Engineer: The target is a tubby C-terminal domain-like protein from Bacillaceae, possibly just one domain of it: MEDFDYYYEMLVNVNSKTEQVVFNDRLEKMYTLKRFNDNIIDKILAYREPKSCVNILLRDEVGNSQVTVTESWSFKRKFKIKSQAAAKPISAKANPQRFEVRLGRETYSIVKSDDSIRIVYKDNQKVLESRIKRKGLSLNHYIKIYNQEIDTKLAIACLHTFIIAY

The starting binder is a nanobody, numbered sequentially rather than by an antibody scheme: QVQLQESGGGLVQAGGSLRLSCAASGTIFDFILMGWYRQAPGKERELVAGIRSSGSPVYADSVKGRFTISRDNAKNTVYLQMNSLKPEDTAVYYCAVVVRSGGQSNPPPAYWGQGTQVTVSS

Where does it sit?

Analyst: Across the target's loop residues Asp3, Phe4, Asp25, Arg26 and Leu27, and strands bearing Tyr7, Glu9, Phe23, Lys135 and Tyr142. Every structure and change in binding here is predicted, not measured.

Engineer: Assume R52Y and G103V are introduced together. Is binding predicted to drop?

Analyst: Yes, sharply, and no reliable pose emerges. The binder's Arg52, in CDR2, forms salt bridges with target Asp3 and Asp25, while Gly103 in CDR3 only grazes the target. Losing the charge is a plausible cause, but the two mutations can't be separated.

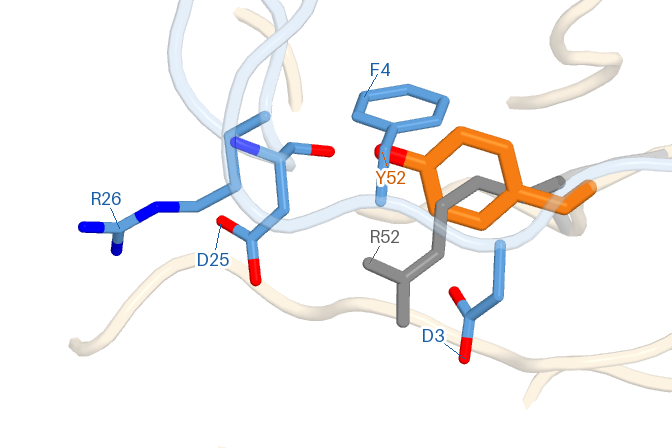
R52Y overlaid on the earlier pose, with the old side chain gray, the new one orange, and target Asp3, Phe4, Asp25 and Arg26 blue. In every panel, a dashed line is a polar contact in that particular model; the discussion ignores those that don't recur across predictions.

Engineer: Does I32L weaken or strengthen the predicted association?

Analyst: It weakens it greatly. Ile32 in CDR1 nestles against the target's Phe4, Tyr7 and Leu27, and with leucine the placement becomes uncertain. Both are hydrophobic, so shape may matter here.

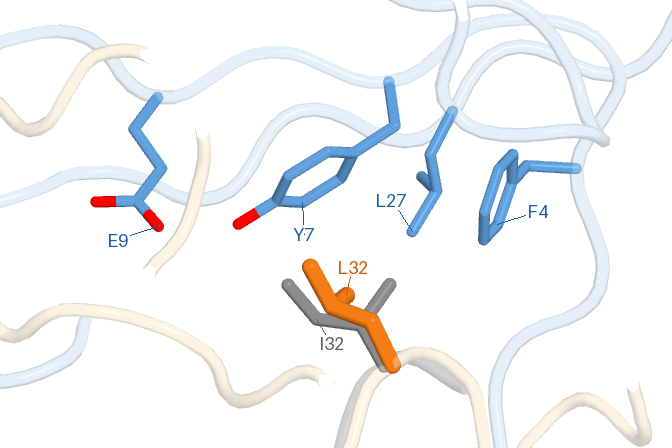
I32L beside target Phe4, Tyr7, Glu9 and Leu27.

Engineer: True or false: with I32L and R52K together, predicted binding falls below the incumbent's.

Analyst: False; it improves, and this candidate becomes the incumbent. Lys52 keeps both salt bridges and arginine's hydrogen bond to the target's Phe4 backbone. Leu32 touches target Tyr7 and Leu27 but not Phe4, and the binder's Gly103 gains a backbone hydrogen bond to Glu9. Lysine evidently makes leucine workable, though the contacts don't show how, and R52K is untested alone.

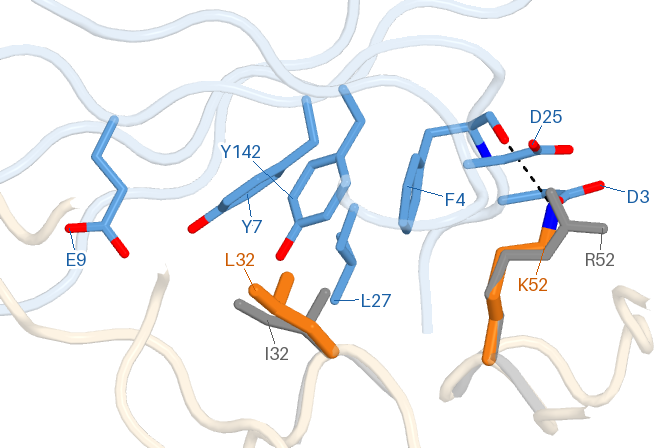
R52K and I32L among target Asp3, Phe4, Tyr7, Asp25 and Leu27.

Engineer: Can you tell me whether L33T makes a weaker binder in the model?

Analyst: Yes, far weaker, with no dependable pose. Leu33 in CDR1 rests against the target's Leu27, and the shorter, more polar threonine probably covers it poorly.

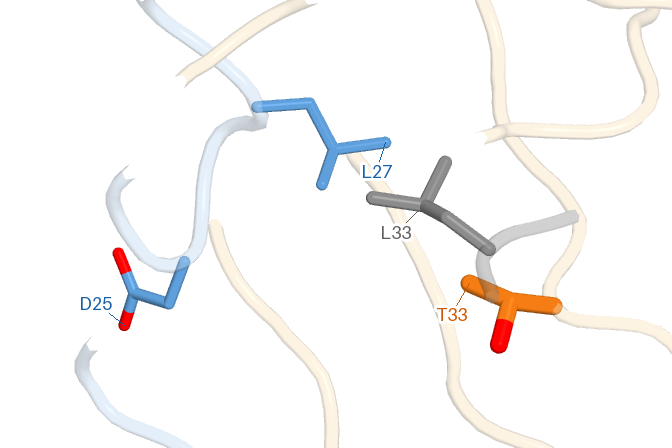
L33T overlaid on the earlier pose, near target Asp25 and Leu27.

Engineer: Give me a call on S56G: keep, cut or indifferent?

Analyst: Cut; predicted binding worsens greatly. Ser56 in CDR2 hydrogen-bonds to the target's Asp3, whereas glycine makes no lasting contact and may loosen the loop. A new contact between binder Pro107 and target Phe23 doesn't compensate.

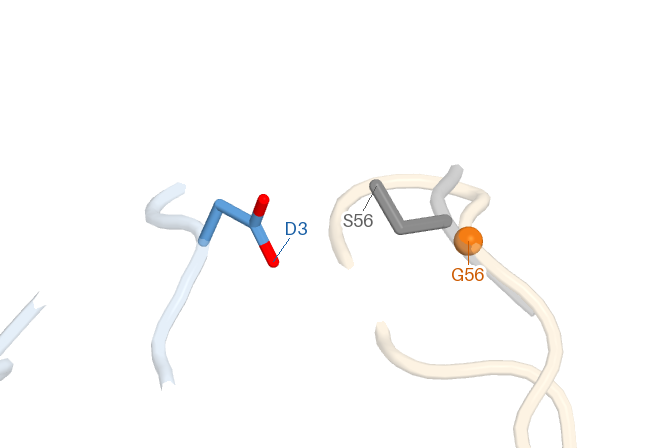
S56G beside target Asp3.

Engineer: Suppose we introduce L33Y. Is binding expected to drop?

Analyst: Yes, steeply. Tyrosine lies against the target's Leu27 just as leucine does, so the contacts don't explain it. With threonine also faring badly, I infer a preference for a medium-sized aliphatic side chain.

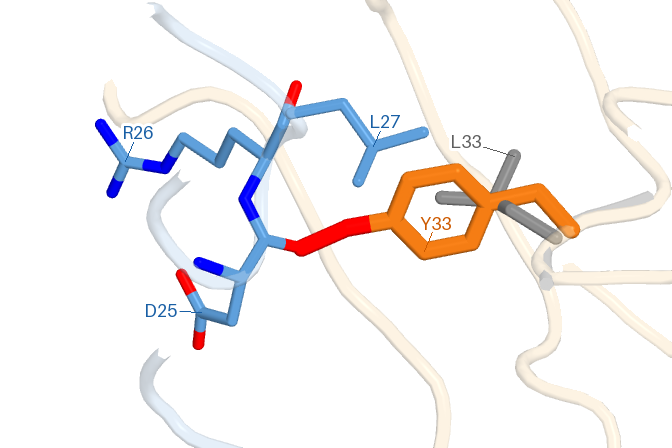
L33Y near target Asp25, Arg26 and Leu27.

Engineer: Does K52W weaken or strengthen the modelled association?

Analyst: It weakens it severely, leaving no trustworthy pose. Tryptophan is bulky and neutral, and can't replace lysine's salt bridges to the target's Asp3 and Asp25.

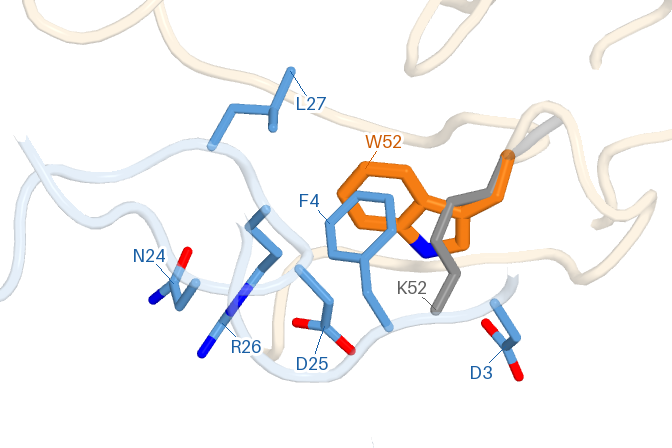
K52W overlaid on the earlier pose, near target Asp3, Phe4, Asp25 and Leu27.

Engineer: True or false: with S54R and G103D, the candidate is predicted to bind less well.

Analyst: False; it does about as well, and the incumbent stays. In CDR2, position 54 trades a hydrogen bond to target Asp3 for contact with Met1. Asp103 loses glycine's backbone bond to target Glu9, but neighbouring Gln104 makes one. The binder's Ser56 also lets go of Asp3, and salt bridges from its Asp30 to Lys135 and its Lys52 to Asp25 disappear. The contacts don't explain why so many losses are tolerated.

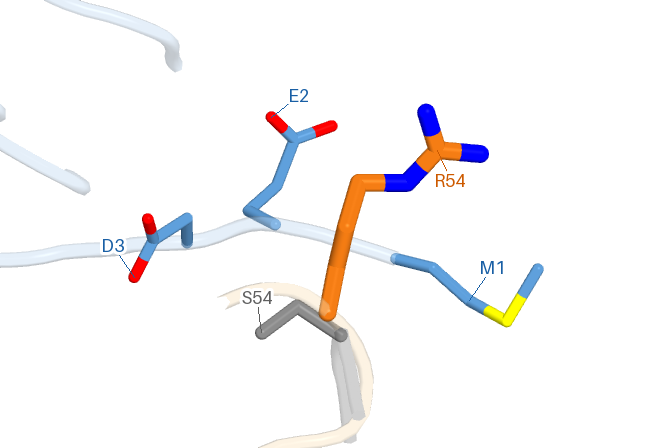
S54R beside target Met1, Glu2 and Asp3.

Engineer: I'm wondering whether K52M gives a weaker predicted binder.

Analyst: Yes, much weaker, with no settled pose. Methionine resembles lysine in length and flexibility but is uncharged. That suggests the target's Asp3 and Asp25 need a positive partner, consistent with the aromatic results.

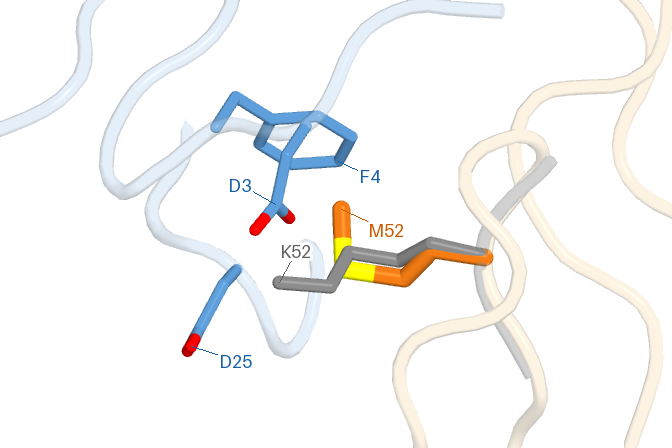
K52M overlaid on the earlier pose, near target Asp3, Phe4 and Asp25.

Engineer: Keep, cut or indifferent on L32F?

Analyst: Cut; computed binding falls a long way, and the placement is unreliable. Leu32 fits against the target's Tyr7 and Leu27, where a rigid ring may be too large.

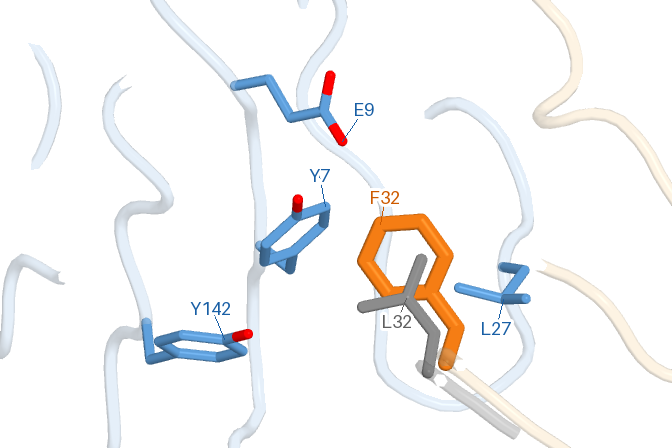
L32F near target Tyr7, Glu9, Leu27 and Tyr142.

Engineer: Assume P107I goes in. Is binding predicted to drop?

Analyst: No, it stays about level, so the incumbent stands. Proline and isoleucine alike only brush the target's Phe23, suggesting this CDR3 position is peripheral. The binder's Lys52 gains some packing against Asp25, without evident benefit.

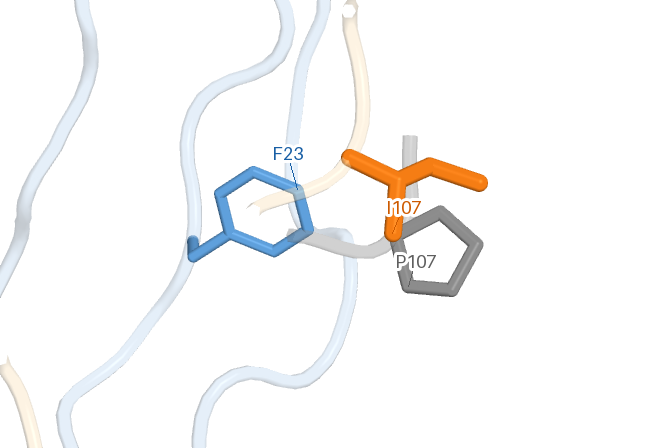
P107I beside target Phe23.

Engineer: Does L32Q strengthen or weaken predicted binding?

Analyst: It weakens it greatly, and no convincing pose remains. Glutamine is near leucine in size, but its polar amide probably suits the target's Tyr7 and Leu27 poorly.

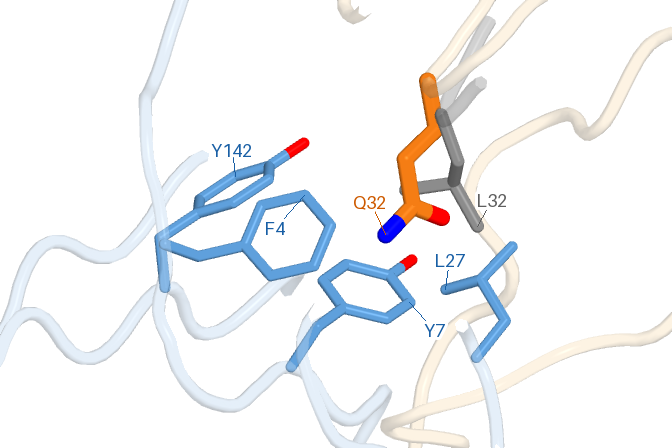
L32Q overlaid on the earlier pose, near target Phe4, Tyr7, Leu27 and Tyr142.

Engineer: True or false: V58Y is expected to bind less well than the incumbent.

Analyst: True, by a wide margin. Val58 in CDR2 sits against the target's Asp25 and Arg26. Tyrosine yields no reliable pose, perhaps because it crowds that loop.

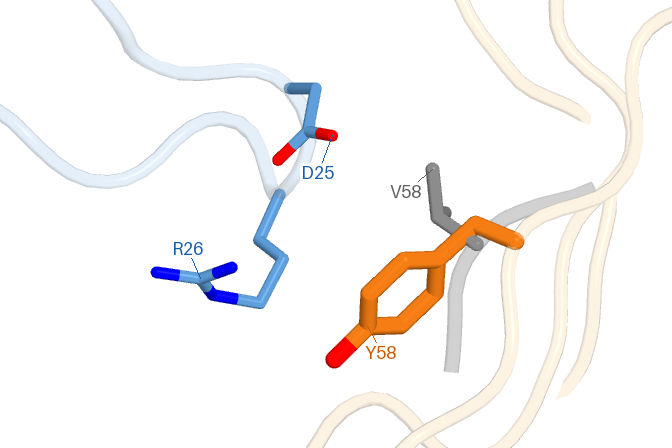
V58Y beside target Asp25 and Arg26.

Engineer: Might P108L make this a weaker binder in the model?

Analyst: Not weaker; stronger, in fact, and it becomes the incumbent. Pro108 in CDR3 contacts the target's Phe23. Leucine keeps that contact and also reaches Leu27, probably covering more hydrophobic surface.

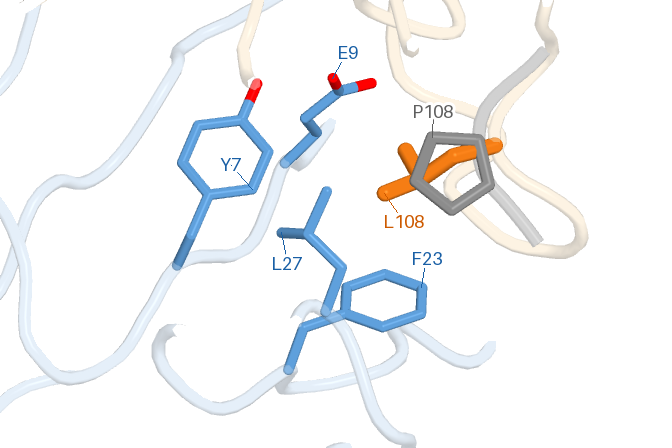
P108L near target Tyr7, Glu9, Phe23 and Leu27.

Engineer: What's your call on D30I?

Analyst: Cut; predicted binding is far worse. Asp30 in CDR1 forms a salt bridge with the target's Lys135, which isoleucine hardly reaches. Binder Ser101 gains contact with Phe23, but Asn106 leaves Val21, and Leu108 leaves Phe23 and Leu27. The charge pair may help hold the whole arrangement.

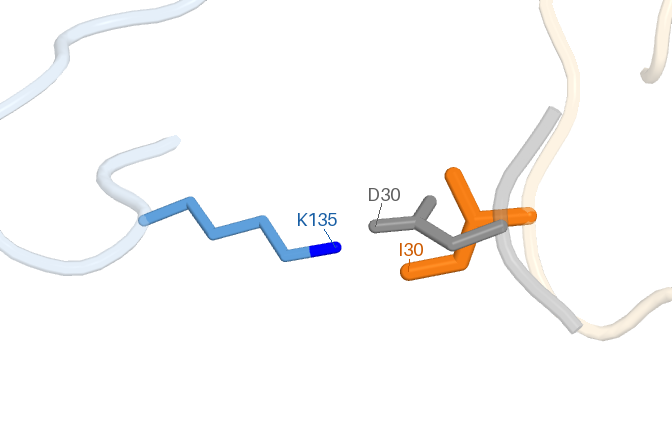
D30I beside target Lys135.

Engineer: Suppose R100P is introduced. Is binding predicted to drop?

Analyst: No, it's predicted to rise, giving a new incumbent. Arg100 in CDR3 hydrogen-bonds to the target's Tyr142, while proline only skims Tyr7, Glu9 and Asn140. Those contacts don't explain the gain. Proline may stiffen the loop in a shape that suits its neighbours' backbone bonds to target Glu9.

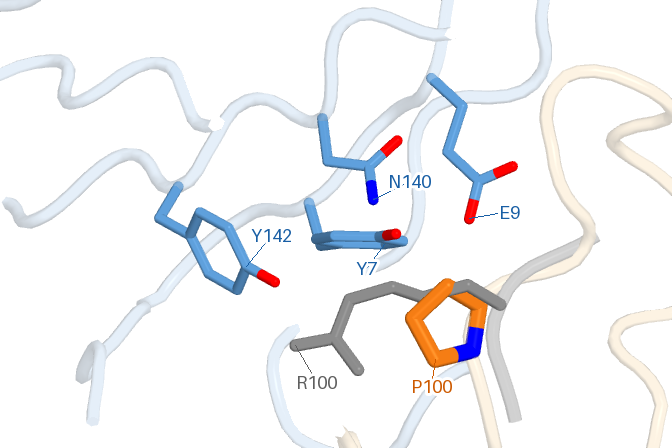
R100P near target Tyr7, Glu9, Asn140 and Tyr142.

Engineer: Which design comes out best overall?

Analyst: The one carrying I32L, R52K, R100P and P108L, predicted to bind far better than the start, with a confidently modelled interface: QVQLQESGGGLVQAGGSLRLSCAASGTIFDFLLMGWYRQAPGKERELVAGIKSSGSPVYADSVKGRFTISRDNAKNTVYLQMNSLKPEDTAVYYCAVVVPSGGQSNPLPAYWGQGTQVTVSS

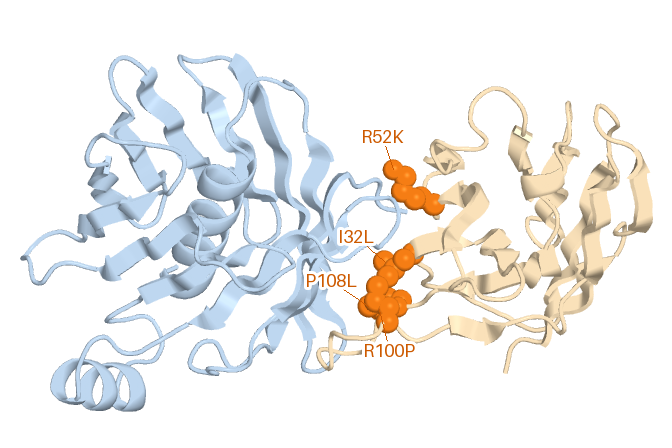
The final complex, with the target pale blue, the binder pale orange, and side chains changed from the start as orange spheres.

Engineer: So what does this target want from a binder?

Analyst: The predictions favor a positive charge at binder position 52, facing target Asp3 and Asp25, with Ser56 hydrogen-bonding to Asp3. They also favor Asp30 opposite the target's Lys135.

Aliphatic side chains suit the hydrophobic patch: binder Leu33 and Leu108 on Leu27, with Leu108 also on Phe23, and Leu32 on Tyr7 and Tyr142, provided Lys52 accompanies it. Binder Val58 suits the Asp25 and Arg26 loop. In CDR3, Pro100 is favored, followed by residues 101 to 103 making backbone hydrogen bonds to target Glu9. Position 107 tolerates isoleucine, and 54 and 103 tolerate the paired change tried.

The predictions argue against losing the charge at 30 or 52, removing the hydroxyl at 56, placing polar side chains at 32 or 33, and putting aromatic rings at 32, 33, 52 or 58.